# Mutating a minibinder against a parabasalid profilin

The target was profilin, a small actin-binding protein, from Parabasalia.

Target sequence: MSWTQFIDLLGTNITSAGIFRFDGESLAATKDFSITPEETVKLLDMYNKGSAFLSETFTFKGVEYSILRADSENIQMRYHSAGLMVSKCKSCFIFAYHTDRVQAQNCYEAVVHVANILRSYGY

Starting binder, 91 residues: ESVLALVKYGDDIYRLYLFRDSDGILKAEAYQKKGNSADQLGLAVQNEDLSVDFSGSKIPPAIQTEISEMLKLIKESGSFASIPTEIKEIN

Co-folded model of the target and the binder:
Amino acid sequence: MSWTQFIDLLGTNITSAGIFRFDGESLAATKDFSITPEETVKLLDMYNKGSAFLSETFTFKGVEYSILRADSENIQMRYHSAGLMVSKCKSCFIFAYHTDRVQAQNCYEAVVHVANILRSYGY
Amino acid sequence: ESVLALVKYGDDIYRLYLFRDSDGILKAEAYQKKGNSADQLGLAVQNEDLSVDFSGSKIPPAIQTEISEMLKLIKESGSFASIPTEIKEIN
Repeated sequence: MSWTQFIDLLGTNITSAGIFRFDGESLAATKDFSITPEETVKLLDMYNKGSAFLSETFTFKGVEYSILRADSENIQMRYHSAGLMVSKCKSCFIFAYHTDRVQAQNCYEAVVHVANILRSYGY
Repeated sequence: ESVLALVKYGDDIYRLYLFRDSDGILKAEAYQKKGNSADQLGLAVQNEDLSVDFSGSKIPPAIQTEISEMLKLIKESGSFASIPTEIKEIN
């Protein structure tokens, strides 16, 4: 299964998405969707802190998102009606953005579903 | 156009994300941390008559009442700043 096929499995439950290595290198992504090395370092630092989600924010492309829920694998964040959803796998993370055209819970579930498939392949 | 409100009800703390969608409709999402994960308990959508439609059966009635009052306050004041961000304890 190619990296692009994993993105395709997210279907219409995202607006933009990508799968990235822990250095921010894109393995696959929808058009114009990327993460900088600085953003990647900050994101991974949040995972290393564990469940400190109440006191944290995450800035992505200049927008400061509030963290709504987080565990060792999954972080869901919101800014106004938009949102970010991230699931960390063994060697990569899957990262999605949605507008208000997508319900946050649907994006969450889609990303978790594909992340579990990635984990089943050892990623 | 959003605010995160914290409400303590009994031993539980609920995280309520109140926001306006791109069509101008006021909405809320309710979350509660459970163990090492967190679940969305449900959604709220405010109607034109200020009544609120809830979906998802996990939002306690007392929390539904709080959401309805908060969305009404935002609508009446025109401001998300009308919602305090410090934890609110209810019985």

The site centered on target strands carrying Ile67, Leu68, Arg69 and Arg78, bordered by loop residues His80, Ser81 and Asp100 and a helix bearing Gln105. The binder met it mainly with strands of its own. All structures and binding outcomes here were computed, not measured.

Each candidate carried mutations in the binder and was compared with the working design, the best one found up to that point.

## 1. Tyr17→Ile and Asn36→Ile

With Tyr17→Ile and Asn36→Ile, the complex was predicted to form far less readily. Tyr17 had packed against the target's Leu68, Arg78 and His80 and hydrogen-bonded to the His80 backbone, whereas loop residue Asn36 only grazed target Asp71. The candidate could not be placed reliably. Losing the well-connected tyrosine was the likelier cause, though neither mutation was tested alone.

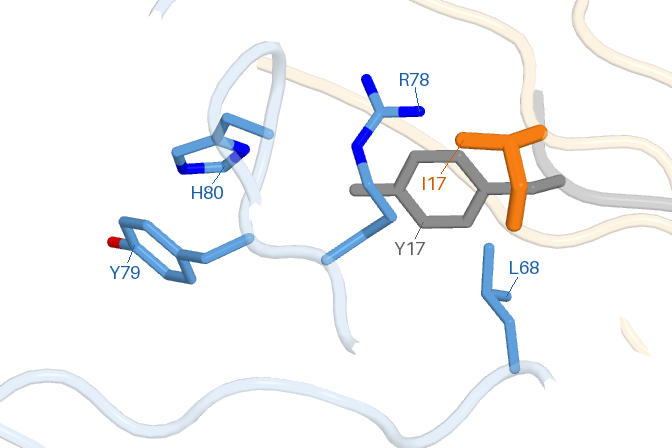
Tyr17→Ile, old side chain gray and new orange, with target Leu68, Arg78, Tyr79 and His80 in blue. Each close-up shows one of several predicted models, with close polar atoms joined by dashes; the text goes by what most predictions agree on, which may be fewer bonds.

## 2. Phe19→Leu

Introduced into the working design, Phe19→Leu greatly loosened predicted binding. Phe19, on the same strand as Tyr17, had rested against target Ser81, and with leucine no dependable pose emerged. Leucine is also hydrophobic, so the ring's size or flat shape probably mattered.

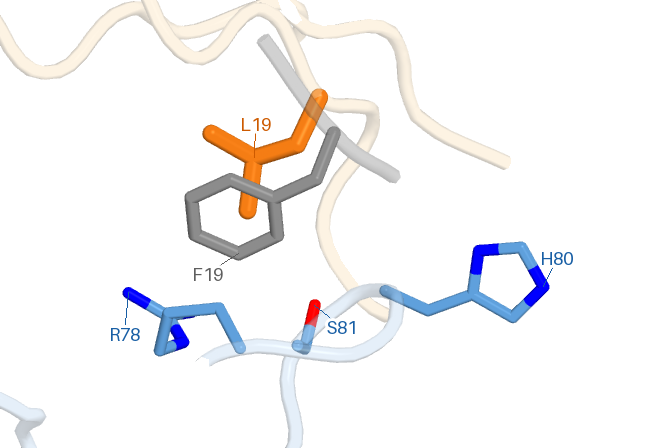
Phe19→Leu near target Arg78, His80 and Ser81.

## 3. Ser2→Ala and Tyr17→Phe

With Ser2→Ala and Tyr17→Phe adopted, the target was expected to be held far more weakly. Each mutation removed a hydroxyl. Ser2, on the first strand, had hydrogen-bonded to and packed against target His80, which alanine scarcely reached. Phe17 still lay against target Leu68 and Arg78 but lost His80 altogether. The weakened grip on that histidine plausibly explained the drop.

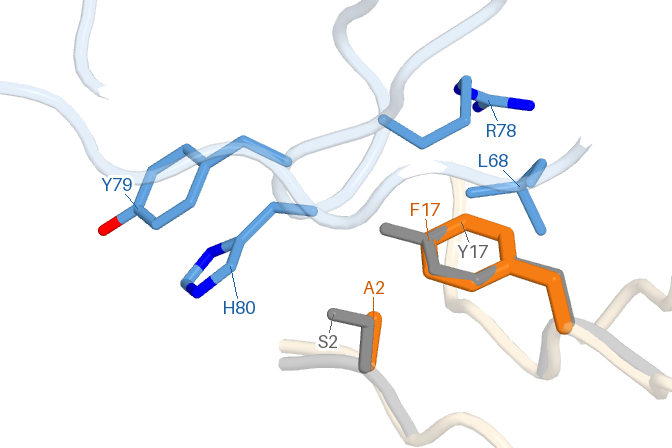
Tyr17→Phe and Ser2→Ala with target Leu68, Arg78, Tyr79 and His80.

## 4. Ser2→Thr

After Ser2→Thr, the modelled complex formed less readily. Threonine still packed against target His80 but made no hydrogen bond to it. Its extra methyl group may have turned the hydroxyl out of position.

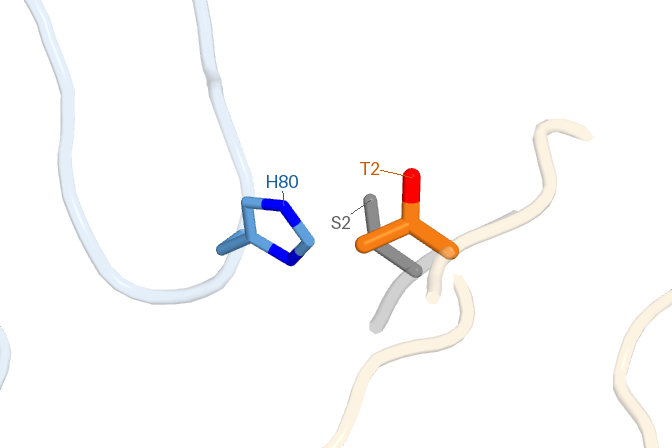
Ser2→Thr beside target His80.

## 5. Ser22→Lys and Tyr31→Leu

Together, Ser22→Lys and Tyr31→Leu loosened predicted binding. Loop residue Ser22 had hydrogen-bonded to target Asp100 through both backbone and side chain. Lysine, despite its complementary charge, merely leaned against it. On the third strand, Leu31 kept the tyrosine's packing against target Leu68 and Arg69, but the binder's Ala38 lost its backbone hydrogen bond to Arg69. Either mutation could have been responsible.

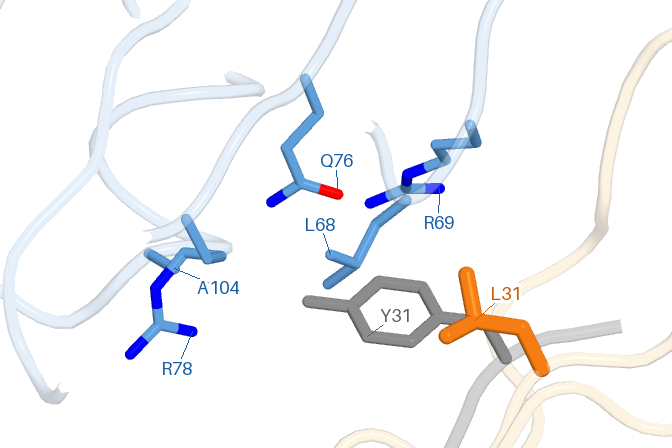
Tyr31→Leu with target Leu68, Arg69, Gln76, Arg78 and Ala104.

## 6. Leu4→Gln and Ser22→Asp

With Leu4→Gln and Ser22→Asp, the predicted hold on the target was about equally tight. Leu4 had only brushed target Leu68, and glutamine remained similarly peripheral. Asp22 kept the backbone hydrogen bond to target Asp100 and gained one to Ser81, but put its negative charge near that of Asp100. Elsewhere, binder Leu43 met target Gln103, and binder Arg15 lost its bond to the Ile67 backbone. Gains and losses apparently cancelled, and the working design stood.

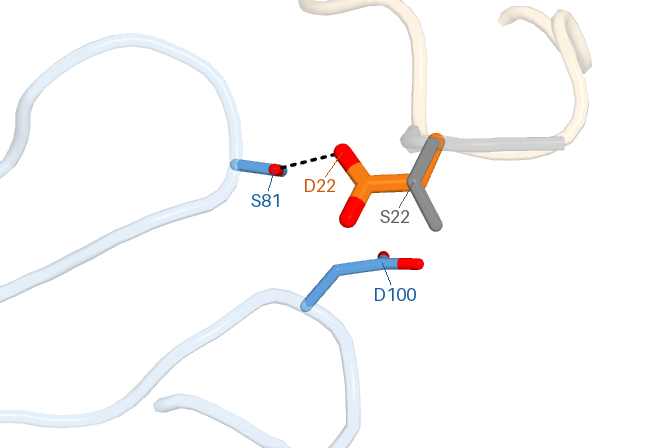
Ser22→Asp near target Ser81 and Asp100.

## 7. Phe19→Tyr

When the binder underwent Phe19→Tyr, the complex was computed to form about as readily, so the mutation was not kept. Tyrosine retained the packing against target Ser81 and also reached His80. Set beside the leucine result, this suggested that position 19 needed an aromatic ring and could accommodate a hydroxyl.

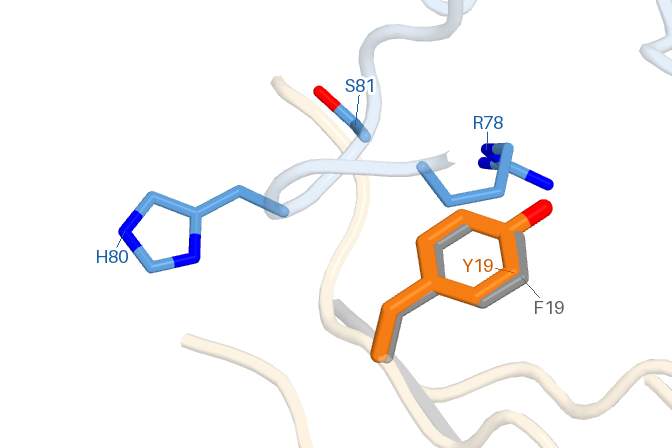
Phe19→Tyr near target Arg78, His80 and Ser81.

## 8. Glu29→Asn

Built into the working design, Glu29→Asn weakened modelled binding. Glu29, on the third strand, had formed a salt bridge with target Arg78, and neutral asparagine offered only a hydrogen bond. Binder Asn36 gained packing against target Ser51, and Gln40 replaced Ala38 as the binder's hydrogen-bond partner for Arg69. These shifts seemingly could not make up for the lost charge pairing.

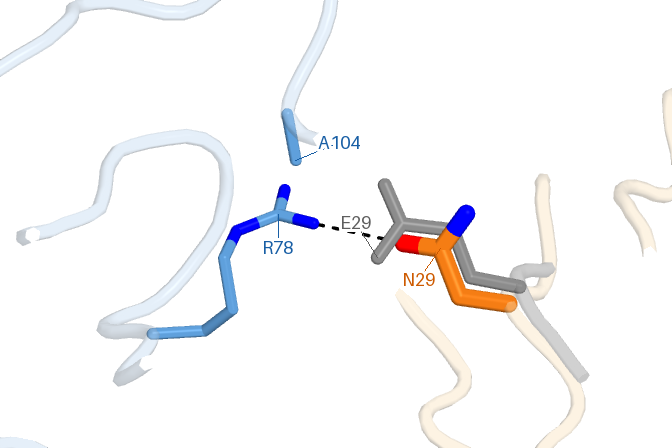
Glu29→Asn with target Arg78 and Ala104.

## 9. Tyr31→Ser and Ala38→Glu

With Tyr31→Ser and Ala38→Glu in place, the expected hold on the target was much weaker. Tyr31 had covered target Leu68 and Arg69, while Ala38, on the fourth strand, sat against Arg69. The candidate had no trustworthy placement. Serine may have left a gap, or glutamate may have been too bulky despite its suitable charge.

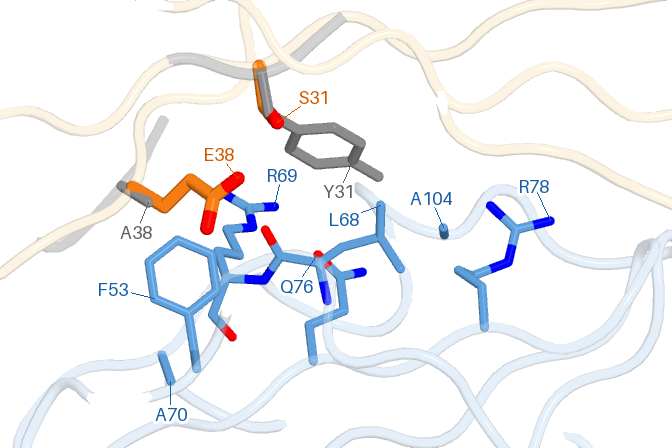
Ala38→Glu and Tyr31→Ser, laid onto the earlier design's pose, with target residues including Leu68, Arg69 and Arg78.

## 10. Tyr17→Leu and Leu43→Glu

Given Tyr17→Leu and Leu43→Glu, the binder was predicted to form its complex far less readily, and its pose was uncertain. Leu43 had made only glancing contact with target Gln103. Suspicion therefore fell mainly on position 17, where leucine, like isoleucine, lacked both the ring and the hydroxyl needed to span target Leu68, Arg78 and His80.

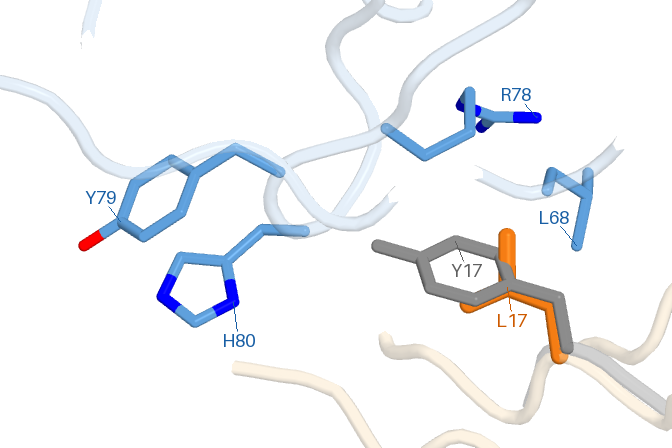
Tyr17→Leu with target Leu68, Arg78, Tyr79 and His80.

## 11. Ser2→Asn

The Ser2→Asn mutation loosened computed binding. Asparagine still packed against target His80, but hydrogen-bonded to its backbone in place of serine's bond to the side chain. Taken with threonine, this suggested that serine's small size and geometry counted for more than polarity alone.

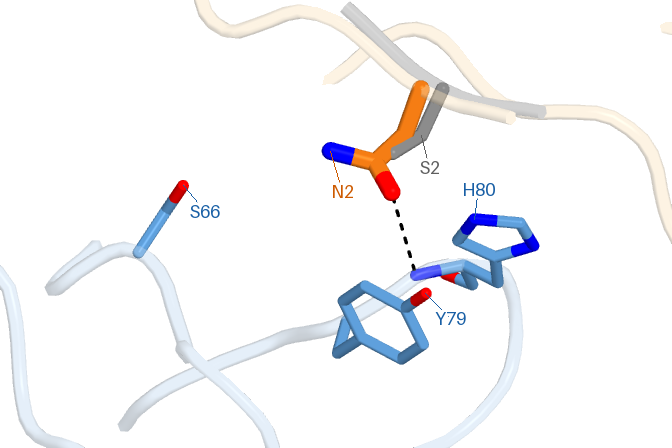
Ser2→Asn near target Ser66, Tyr79 and His80.

## 12. Glu29→Asp

With Glu29→Asp adopted, the target was predicted to be held more tightly, and this candidate became the working design. Aspartate kept the salt bridge to target Arg78. Binder Asp21 now packed against target Asp100 and binder Gln40 against Arg69, although Ala38 lost its backbone bond to Arg69.

Asparagine, of similar length, had fared worse, so charge appeared essential to the gain. The shorter acid may have let the two surfaces settle together better.

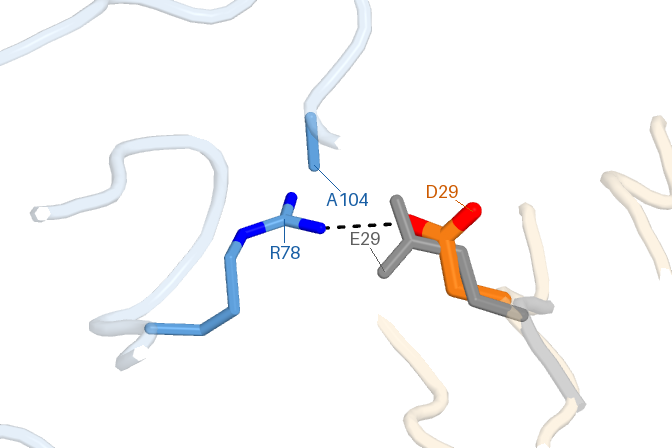
Glu29→Asp with target Arg78 and Ala104.

## 13. Ser2→Val and Arg15→Pro

After Ser2→Val and Arg15→Pro, the complex was expected to form much less readily, and no convincing pose was found. Valine could not reproduce serine's side-chain hydrogen bonding to target His80. Proline removed the arginine that had bonded to the target backbone at Ile67 and Leu68, and it may also have distorted the binder's second strand.

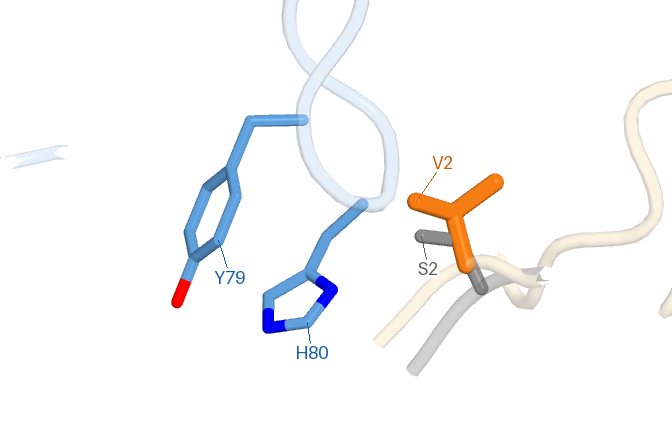
Ser2→Val, laid onto the earlier design's pose, beside target Tyr79 and His80.

## 14. Asp21→Lys and Tyr31→Phe

Engineered together, Asp21→Lys and Tyr31→Phe sharply loosened predicted binding. Asp21, on the second strand, had sat close to the like-charged target Asp100, and Tyr31 had packed against target Leu68 and Arg69. Lysine should have suited the charge and phenylalanine kept the ring, yet the candidate could not be positioned with confidence. The earlier contacts did not explain this.

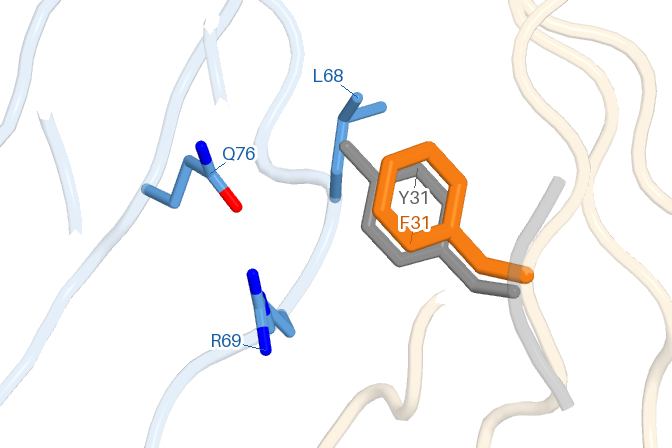
Tyr31→Phe, laid onto the earlier design's pose, with target Leu68, Arg69 and Gln76.

## 15. Asp21→Asn and Gln40→Tyr

With Asp21→Asn and Gln40→Tyr, the modelled hold on the target tightened, and both mutations joined Asp29 in the working design. Asn21 kept the packing against target Asp100 without the like charge. On the fourth strand, Tyr40 lay against target Gln105 but gave up glutamine's contact with Arg69. Relief of repulsion and a broader packing surface were both plausible contributors, and their shares could not be separated.

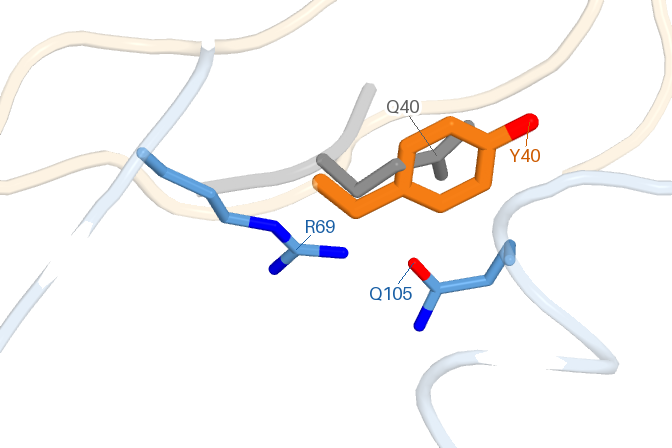
Gln40→Tyr near target Arg69 and Gln105.

## 16. Tyr17→Leu and Tyr40→Gln

When the binder took Tyr17→Leu and the reversion Tyr40→Gln, the predicted complex formed far less readily. Leu17 touched only Arg78 on the target, losing Leu68 and His80. Gln40 still met target Gln105 and hydrogen-bonded to Arg69, and binder Ser2 gained a backbone bond to His80. The pattern again pointed toward Tyr17, though the reversion may have added to the loss.

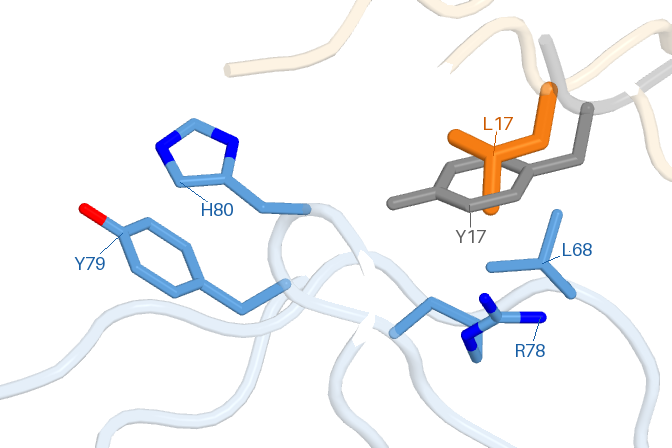
Tyr17→Leu with target Leu68, Arg78, Tyr79 and His80.

## 17. Leu4→Trp and Tyr40→Gln

Combining Leu4→Trp with Tyr40→Gln greatly loosened computed binding. Where leucine had barely reached, tryptophan packed against target Ser66 and Leu68 and hydrogen-bonded to Ser66. Gln40 retained Gln105, while binder Phe19 and Asn36 picked up target His80 and Ser51, respectively. However, Tyr17 lost contact with Leu68. The bulky indole may have crowded it aside, but the reversion could also have contributed.

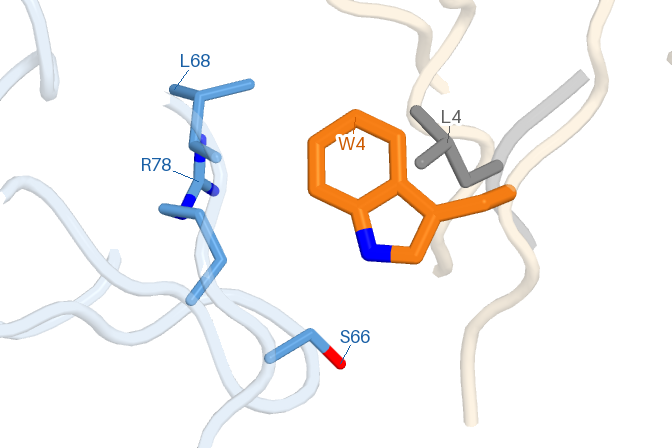
Leu4→Trp with target Ser66, Leu68 and Arg78.

## The final design

Candidate 15 was the best overall, carrying Asp21→Asn, Glu29→Asp and Gln40→Tyr. It was predicted to bind far better than the starting design, with a confidently modelled interface.

Final sequence: ESVLALVKYGDDIYRLYLFRNSDGILKADAYQKKGNSADYLGLAVQNEDLSVDFSGSKIPPAIQTEISEMLKLIKESGSFASIPTEIKEIN

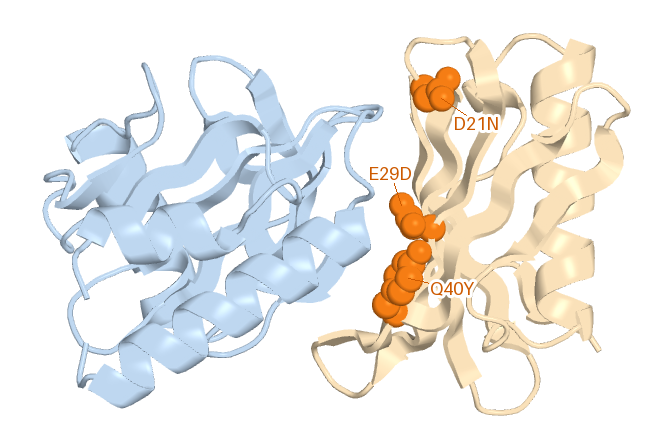
The final complex, target pale blue and binder pale orange, with side chains that differ from the start as orange spheres.

## What this target wanted

The predictions favored tyrosine at binder position 17, spanning target Leu68, Arg78 and His80, and an aromatic ring at 19 against Ser81. They favored an acid at 29, preferably aspartate, paired with Arg78. Serine was preferred at 2, although its contact with His80 did not persist in the final model.

Evidence from paired mutations was less direct. It supported keeping the binder's Tyr31 over target Leu68 and Arg69, Arg15 against the Leu68 backbone, and a hydrogen-bonding residue such as Ser22 at Asp100. It also favored neutral Asn21 beside Asp100 together with Tyr40 against Gln105.

The changes to avoid were aliphatic residues at 17 or 19, a neutral residue at 29 and, more tentatively, proline at 15, lysine at 21 or 22, and great bulk at 4. Added contacts alone did not ensure tighter predicted binding.